# Side-chain replacements in a minibinder against Syntrophus PAI 1

The target was protease synthase and sporulation negative regulatory protein PAI 1 from Syntrophus, possibly a single domain of it.

Target sequence: MTSVFVRPWQLVDLPAIRTLIWRSWLATYSGFIPRQDLRVYLDEHYTLKALQALFADEHVSGFVVEQEGILCGYARTRIHLEMERFHLASLYLLPECEGRGLGGLLLQEILNEAGRRGFDSLWLGVMVQNARALAWYRKQGCDFFVSMPFTMGGTTVEHLIGCLKIDKR

Starting binder sequence: MDFDARFSSGGNAADIYSGLSLEELKEILKKLRKLKEKYKEKKKKSGGGDKELMAILLRIDFAIEAVKELIKEAEEEEEEEERR

Modelled complex:
């Protein structure tokens, strides 16, 4: 295990982040969402221009994890003012970077950011078919409360919505 | 995955509210905000641990965000038409 670190995302990262998102979706979602629906959603909501708008949004924060100079993972958060909640909007790893604890490093940085912003919980959603992610978040202490539908292209899936408590100790 | 307020019950909250005027959408938003305050009070009286009340509040919050997005889209369409 050589150099690994988490840092805030930079504008220069956005093309690599888009590629990382696509590769993660193909590995994770293509078994229950047709690839064309994933592609339509990527090309509508994750263009370079759309990512630049997120980068500039004062209520959005982004982080990446690097290992050996390779951008291995990405996470993004959103403050929802009216909901009064801090949301983990995305957390993805390159498939070949899984199983190295990198997701935990990103999650810890996100929990630290939520605490710095004055929140006591991190809120998130996980597709019900994504059994690996559900198990992983439950192991982190996430409690889930309700499922809500989400549509990508022409396919609707259910998300389980839950939260992780922030430990201030 | 992007945690977008557009995903809600019944496949899509936008489908429930589709075809409504800007004025109708604004009235629905006002009613949803009132409903939210009602359930926040119920949750406070129950001591805050009721998972069913939390689930109801989450559904209301997502409906509010879906309606807000439809209002934004309708306002942008009116502005674009006025410039032509």
């Amino acid at each position: 295990m050589t150099s690994v670190f988490v840092r805030p995302w930079q504008l220069v990262d956005l093309p690599a982040i888009r590629t990382l998102i696509w590769r993660s979706w193909l590995a994770t979602y293509s078994g229950f969402i047709p690839r064309q629906d994933l592609r339509v959603y990527l090309d509508e909501h994750y263009t370079l221009k759309a990512l630049q708008a997120l980068f500039a949004d004062e209520h959005v924060s982004g982080f990446v994890v690097e290992q050996e100079g390779i951008l291995c993972g990405y996470a993004r958060t959103r403050i929802h003012l009216e909901m009064e909640r801090f949301h983990l909007a995305s957390l993805y790893l390159l498939p070949e970077c899984e199983g190295r604890g990198l997701g935990g490093l990103l999650l810890q940085e996100i929990l630290n950011e939520a605490g710095r912003r004055g929140f006591d919980s991190l809120w998130l959603g996980v597709m019900v078919q994504n059994a690996r992610a559900l198990a992983w978040y439950r192991k982190q202490g996430c409690d889930f409360f309700v499922s809500m539908p989400f549509t990508m292209g022409g396919t609707t899936v259910e998300h389980l919505i839950g939260c992780l408590k922030i430990d201030k100790r | 995955m992007d945690f977008d307020a557009r995903f809600s019950s019944g496949g899509n909250a936008a489908d429930i509210y589709s075809g409504l005027s800007l004025e109708e959408l604004k009235e629905i938003l006002k009613k949803l905000r009132k409903l939210k305050e009602k359930y926040k009070e119920k949750k406070k009286k129950s001591g805050g641990g009721d998972k069913e009340l939390m689930a109801i509040l989450l559904r209301i919050d997502f409906a509010i965000e879906a309606v807000k997005e439809l209002i934004k889209e309708a306002e942008e369409e009116e502005e674009e038409e006025e410039r032509r």

Every structure and every effect on binding here was a computational prediction, not a measurement.

## The binder's N-terminal loop and helix 1

The first mutant had M to R at position 1, F to Q at position 7 and G to N at position 11, and its complex was predicted to form about as readily as the starting one. Binder M1's backbone hydrogen bond to target Y92 disappeared, and Q7 only grazed the target where F7 had rested against target P149, F150 and H159. The binder shifted, and these losses did not explain the level result. The parent sequence was kept.

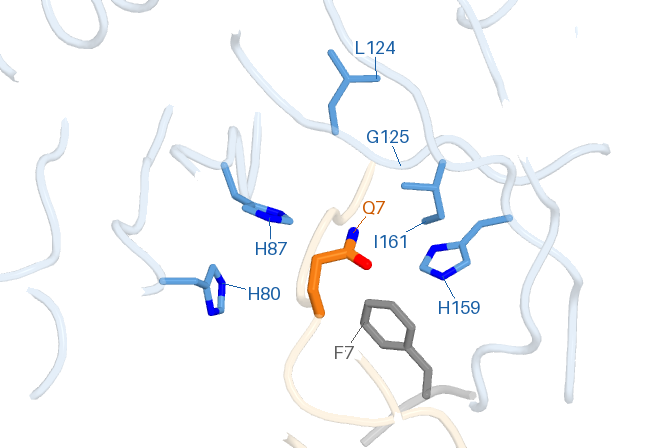
F to Q at position 7 near target H87, L124 and G125, with the old side chain gray, the new one orange and target residues blue. Here and below, any dashes link polar atoms that lie close in one sampled model; the discussion ignores those that don't recur across predictions.

With R to F at position 6, S to Q at position 8 and E to Q at position 65, the binder was predicted to be tighter than the parent sequence. Binder R6 had made no lasting contact, whereas F6 lay against target M148, F150, H159 and I161, a largely nonpolar patch suited to an aromatic ring. In helix 3, E65 had sat near the like charge of target E82, while neutral Q65 hydrogen-bonded to target H80. Q8 made little contact. Burying the ring and relieving repulsion could both have helped. This became the parent sequence.

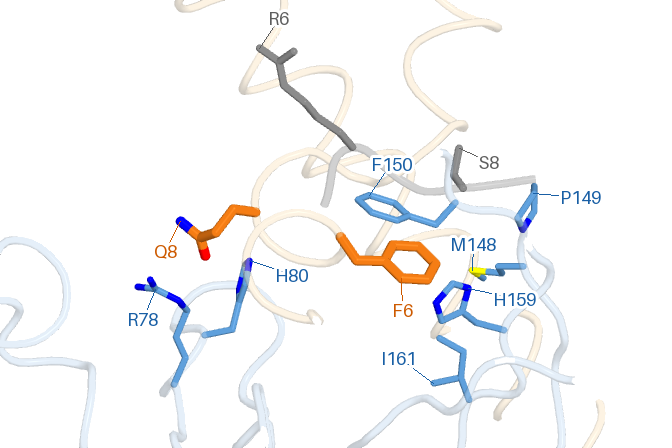
R to F at position 6 and S to Q at position 8, with target R78, M148, F150, H159 and I161.

Given M to R at position 1, F to P at position 3 and K to A at position 68, computed binding stayed level. Binder F3 had contacted target A89, L124, G125 and I161, but in a shifted pose P3 met target H45 and Y46, with R1 also against H45. Binder A68 could not keep the lysine's salt bridge to target E82. New packing of binder F6 against target H80, M83 and H87 may have offset the losses. Nothing was carried forward.

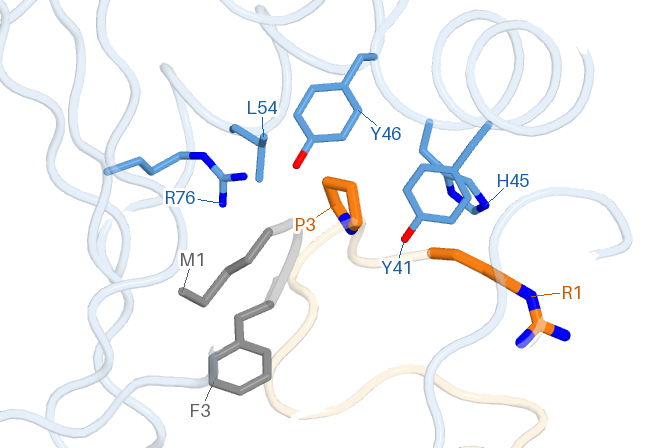
M to R at position 1 and F to P at position 3, beside target Y41, H45 and Y46.

After D to N at position 2, R to P at position 33 and I to V at position 64, the complex was predicted to form less readily. Binder D2 had hydrogen-bonded to target Y46 and paired with target R76, while uncharged N2 held on to nothing. Binder P33 lost the arginine's salt bridge to target E82, and proline may also have strained helix 2. Position 64 remained marginal to the interface. The parent sequence stayed.

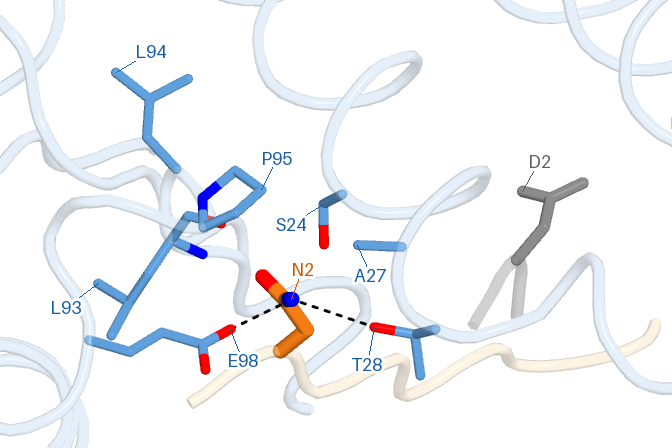
D to N at position 2, with target T28, L93 and E98 among the residues drawn.

The mutant with D to P at position 2 and F to Y at position 3 was likely looser than the parent sequence, as modelled, and was dropped. The pose moved, putting binder P2 against target T28 and binder Y3 against target L91, L93, G103 and W136. These contacts apparently did not repay the loss of the aspartate's salt bridge and the backbone hydrogen bond from binder F3 to target A89.

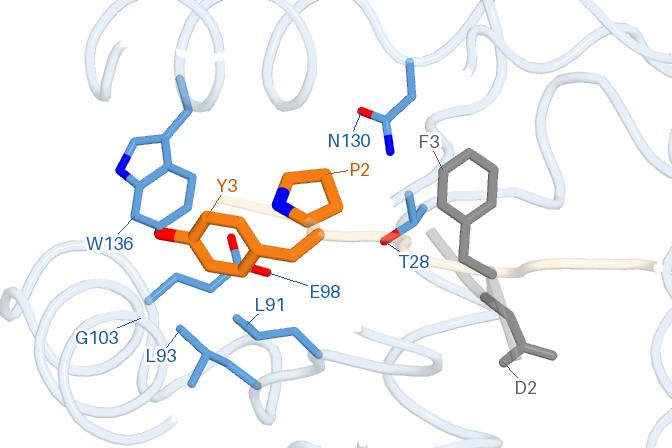
D to P at position 2 and F to Y at position 3, with target T28, L91, L93 and W136.

Predicted binding rose with S to Q at position 9 and K to L at position 43, and this mutant became the parent sequence. Neither new side chain made a lasting target contact, although binder S9 had brushed target F150. Elsewhere, binder Q8 gained a hydrogen bond to target R78, and binder N12 reached target F150 and the backbone of T151. Glutamine favors a helix more than serine does, so the benefit may have been indirect.

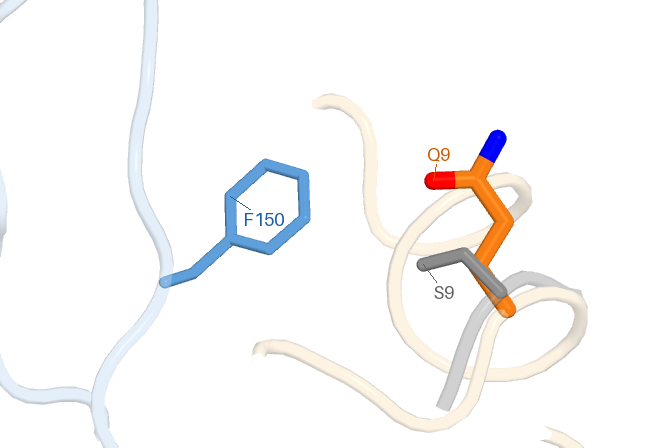
S to Q at position 9, near target F150.

## Helix 3 and the N-terminal contacts

With K to F at position 51, M to F at position 54 and D to S at position 61, the complex was predicted to form far less readily, and the mutant was discarded. In the parent sequence, binder K51 and D61 had formed salt bridges with target D143 and R85, while binder M54 lay against target W123 and F145. The mutant could not be placed reliably, so removal of those charges and crowding by the new rings were only possible explanations.

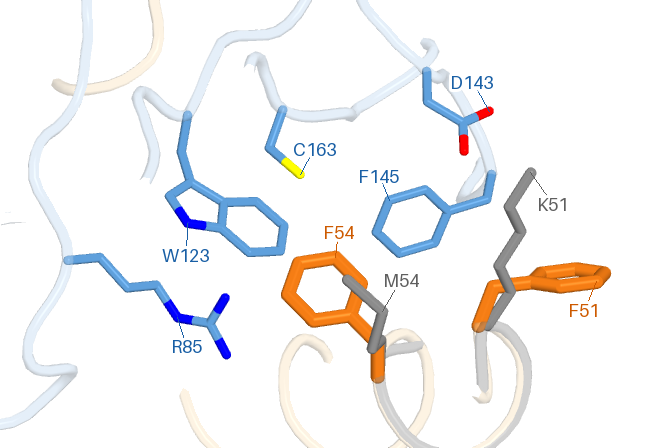
K to F at position 51 and M to F at position 54, laid onto the earlier pose beside target W123, D143 and F145.

Replacing D to I at position 2, N to H at position 12 and A to L at position 55 gave a binder expected to be much looser than the parent sequence. Binder D2 had hydrogen-bonded to target Y41 and Y46, which isoleucine's side chain cannot do, and I2 moved to target Y92. Binder H12 touched target P149 but lost the asparagine's hydrogen bonds to target T151. Binder L55 gained packing against target V146, apparently too little compensation in the shifted pose. None of these was kept.

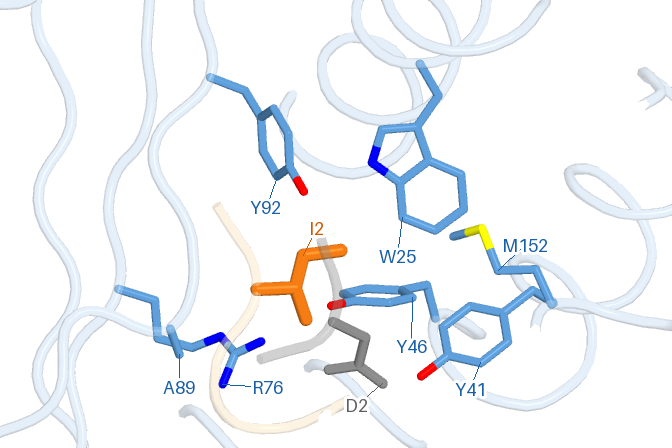
D to I at position 2, with target Y41, Y46, R76 and Y92.

Modelled binding dropped given M to R at position 1 and F to G at position 7. Binder M1 had nestled among target W25, Y29, L38, M127 and M152, whereas R1 ended up near the like charge of target R132. Glycine removed the ring that had covered target H80, M83, H87 and I161, and may have loosened helix 1. The binder changed position, and the parent sequence was retained.

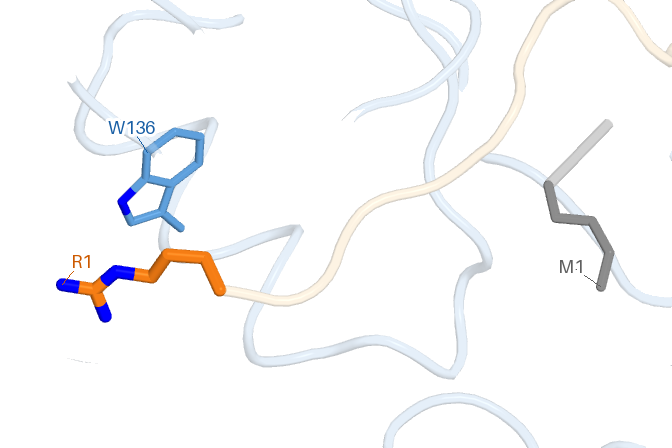
M to R at position 1, with target W136.

The mutant with K to A at position 51 and I to V at position 64 was predicted to form its complex less readily, and was set aside. Binder A51 still touched target F145 but had no charge to pair with target D143. Binder V64 sat against target E82, which the isoleucine had only skimmed. The missing salt bridge was a plausible cause, though it was not tested alone.

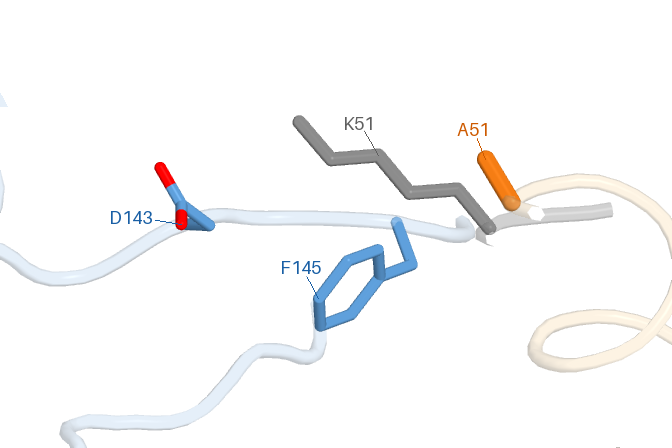
K to A at position 51, beside target D143 and F145.

With F to P at position 3, A to I at position 5 and G to I at position 10, the computed binder was likely tighter than the parent sequence, and took its place. The pose shifted, and binder P3 traded the phenylalanine's contacts around target A89 for target Y41, H45 and Y46. Binder A5 and G10 had offered almost nothing, but I5 now covered target M148, F150, H159 and I161, and I10 met target M83. Binder D2 also gained a salt bridge to target R78. Proline at position 3 had earlier appeared in a level mutant, so the added hydrophobic bulk may have mattered, although no replacement was isolated.

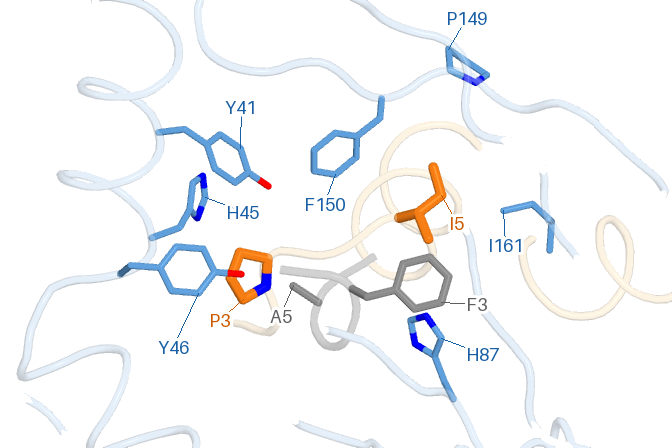
F to P at position 3 and A to I at position 5, with target Y41, H45, Y46, F150 and I161.

## Helix 3 and its surroundings

Given N to K at position 12 and F to I at position 62, predicted binding fell. Binder N12 no longer had a lasting contact in this parent sequence, and K12 only brushed target P149. Binder F62 had spanned target M83 and M148, but the smaller I62 reached only M148, and binder I10 also lost M83. Poorer coverage of that methionine may have been the cost. The parent sequence stood.

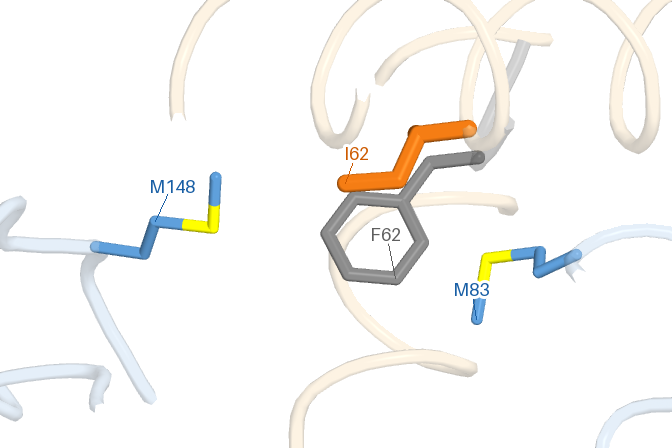
F to I at position 62, with target M83 and M148.

After I to M at position 28 and G to N at position 49, the complex was expected to form about as readily as before. Neither binder position, one in helix 2 and one in a loop, held a target contact before or after, which fitted the outcome. The replacements were not adopted.

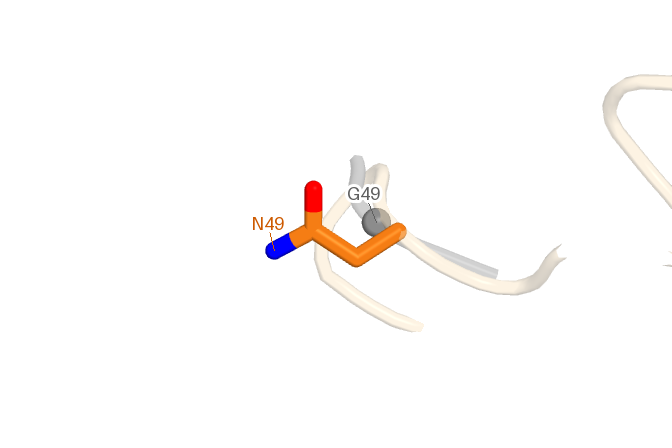
G to N at position 49, with no target residue close enough to be drawn.

The mutant with D to S at position 4, R to Y at position 59 and F to I at position 62 was predicted to be looser than the parent sequence, and was not kept. Binder S4 only grazed target H87 and A89, where the aspartate had packed. Binder Y59 kept the arginine's contact with target M148 and added V146, but binder I62 again fell short of target M83.

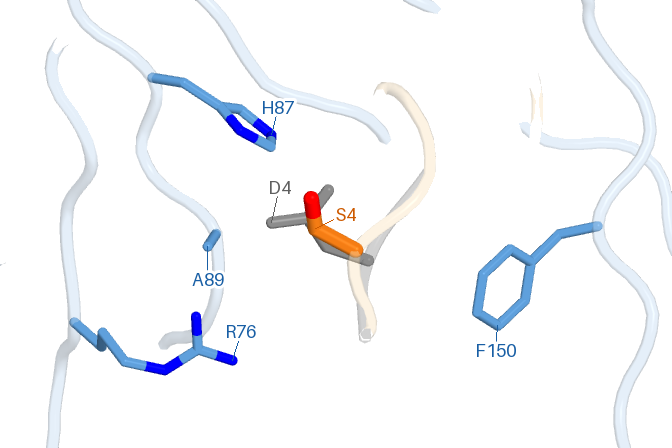
D to S at position 4, with target R76, H87, A89 and F150.

Computed binding also dropped with M to R at position 1, R to Y at position 59 and F to I at position 62, leaving the parent sequence in place. Binder M1 was by now free of the target, and R1 merely skimmed target H45. Binder Y59 again reached target V146, and binder I62 again lost target M83. That recurring loss pointed toward position 62, though it was never changed alone.

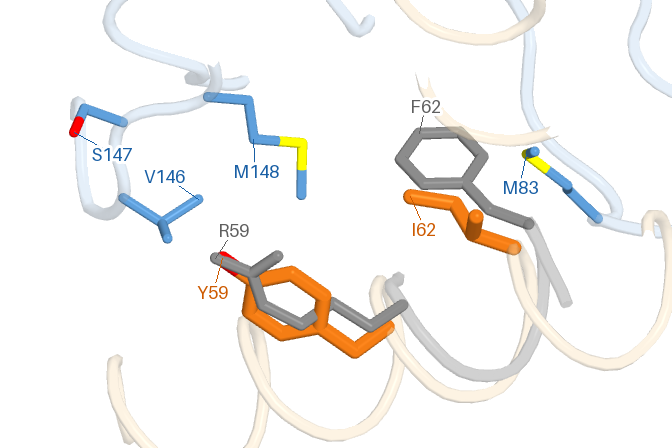
R to Y at position 59 and F to I at position 62, with target M83, V146 and M148.

With M to E at position 1, R to L at position 59 and K to R at position 68, the complex was predicted to form far less readily. Binder R59 had rested on target M148 and binder K68 had paired with target E82, while M1 had been free. No dependable arrangement emerged, and the old contacts did not explain so large a fall, since leucine could still pack and arginine kept the charge. The mutant was discarded.

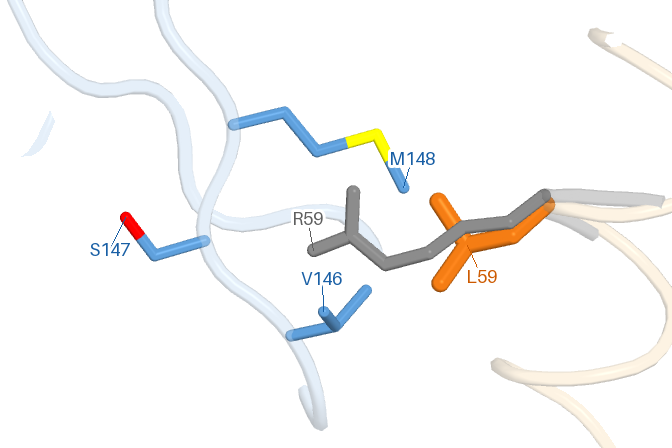
R to L at position 59, laid onto the earlier pose beside target V146, S147 and M148.

Replacing R to S at position 59, D to N at position 61 and F to Y at position 62 gave a binder modelled as far looser than the parent sequence. These binder positions had together covered target M83 and M148, with D61 paired to target R85. The new placement was too uncertain to read, but a shorter side chain, a lost charge and a hydroxyl on a nonpolar patch could each have hurt. The parent sequence was unchanged.

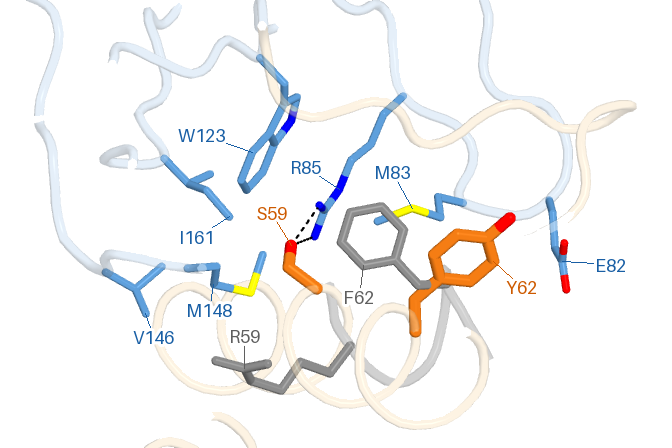
R to S at position 59 and F to Y at position 62, with target M83, R85, M148 and I161.

## The whole interface

The best design was the eleventh mutant, predicted to bind far better than the start, with a confidently modelled interface. Its replacements left the binder with P3, I5, F6, Q8, Q9, I10, L43 and Q65.

Final binder sequence: MDPDIFFQQIGNAADIYSGLSLEELKEILKKLRKLKEKYKEKLKKSGGGDKELMAILLRIDFAIQAVKELIKEAEEEEEEEERR

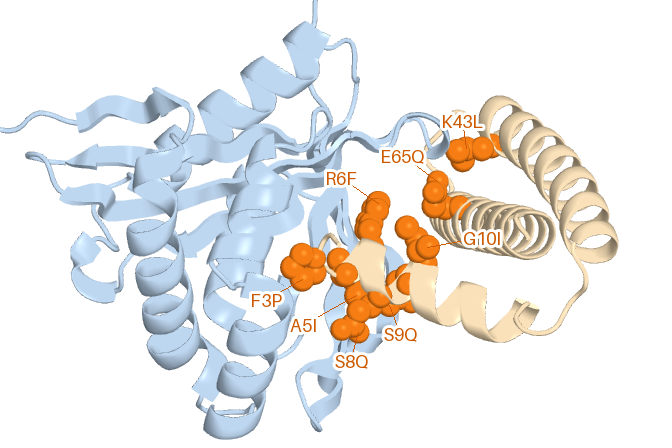
The final complex, with the target pale blue, the binder pale orange and side chains that differ from the start as orange spheres.

The predictions favored hydrophobic coverage of target M83, M148, F150 and I161, supplied by binder I5, F6, I10, L58 and F62. Binder M54 and A55 extended this to target F145, and binder P3 lay against target Y41, H45 and Y46.

Around that core, they favored complementary charges: acidic binder residues at position 2 for target R76 and R78 and at position 61 for target R85, and basic ones at position 51 for target D143 and at positions 33, 40 and 68 for target E82 and E84. Neutral glutamines suited binder position 65, near target E82, and positions 8 and 9, which hydrogen-bonded to the target backbone at T151 and P149.

Since replacements always came in groups, the warnings were inferences. The predictions argued against removing the charge at binder positions 2, 51 or 61, shrinking F62, or replacing R59, because every mutant that did so was modelled as weaker.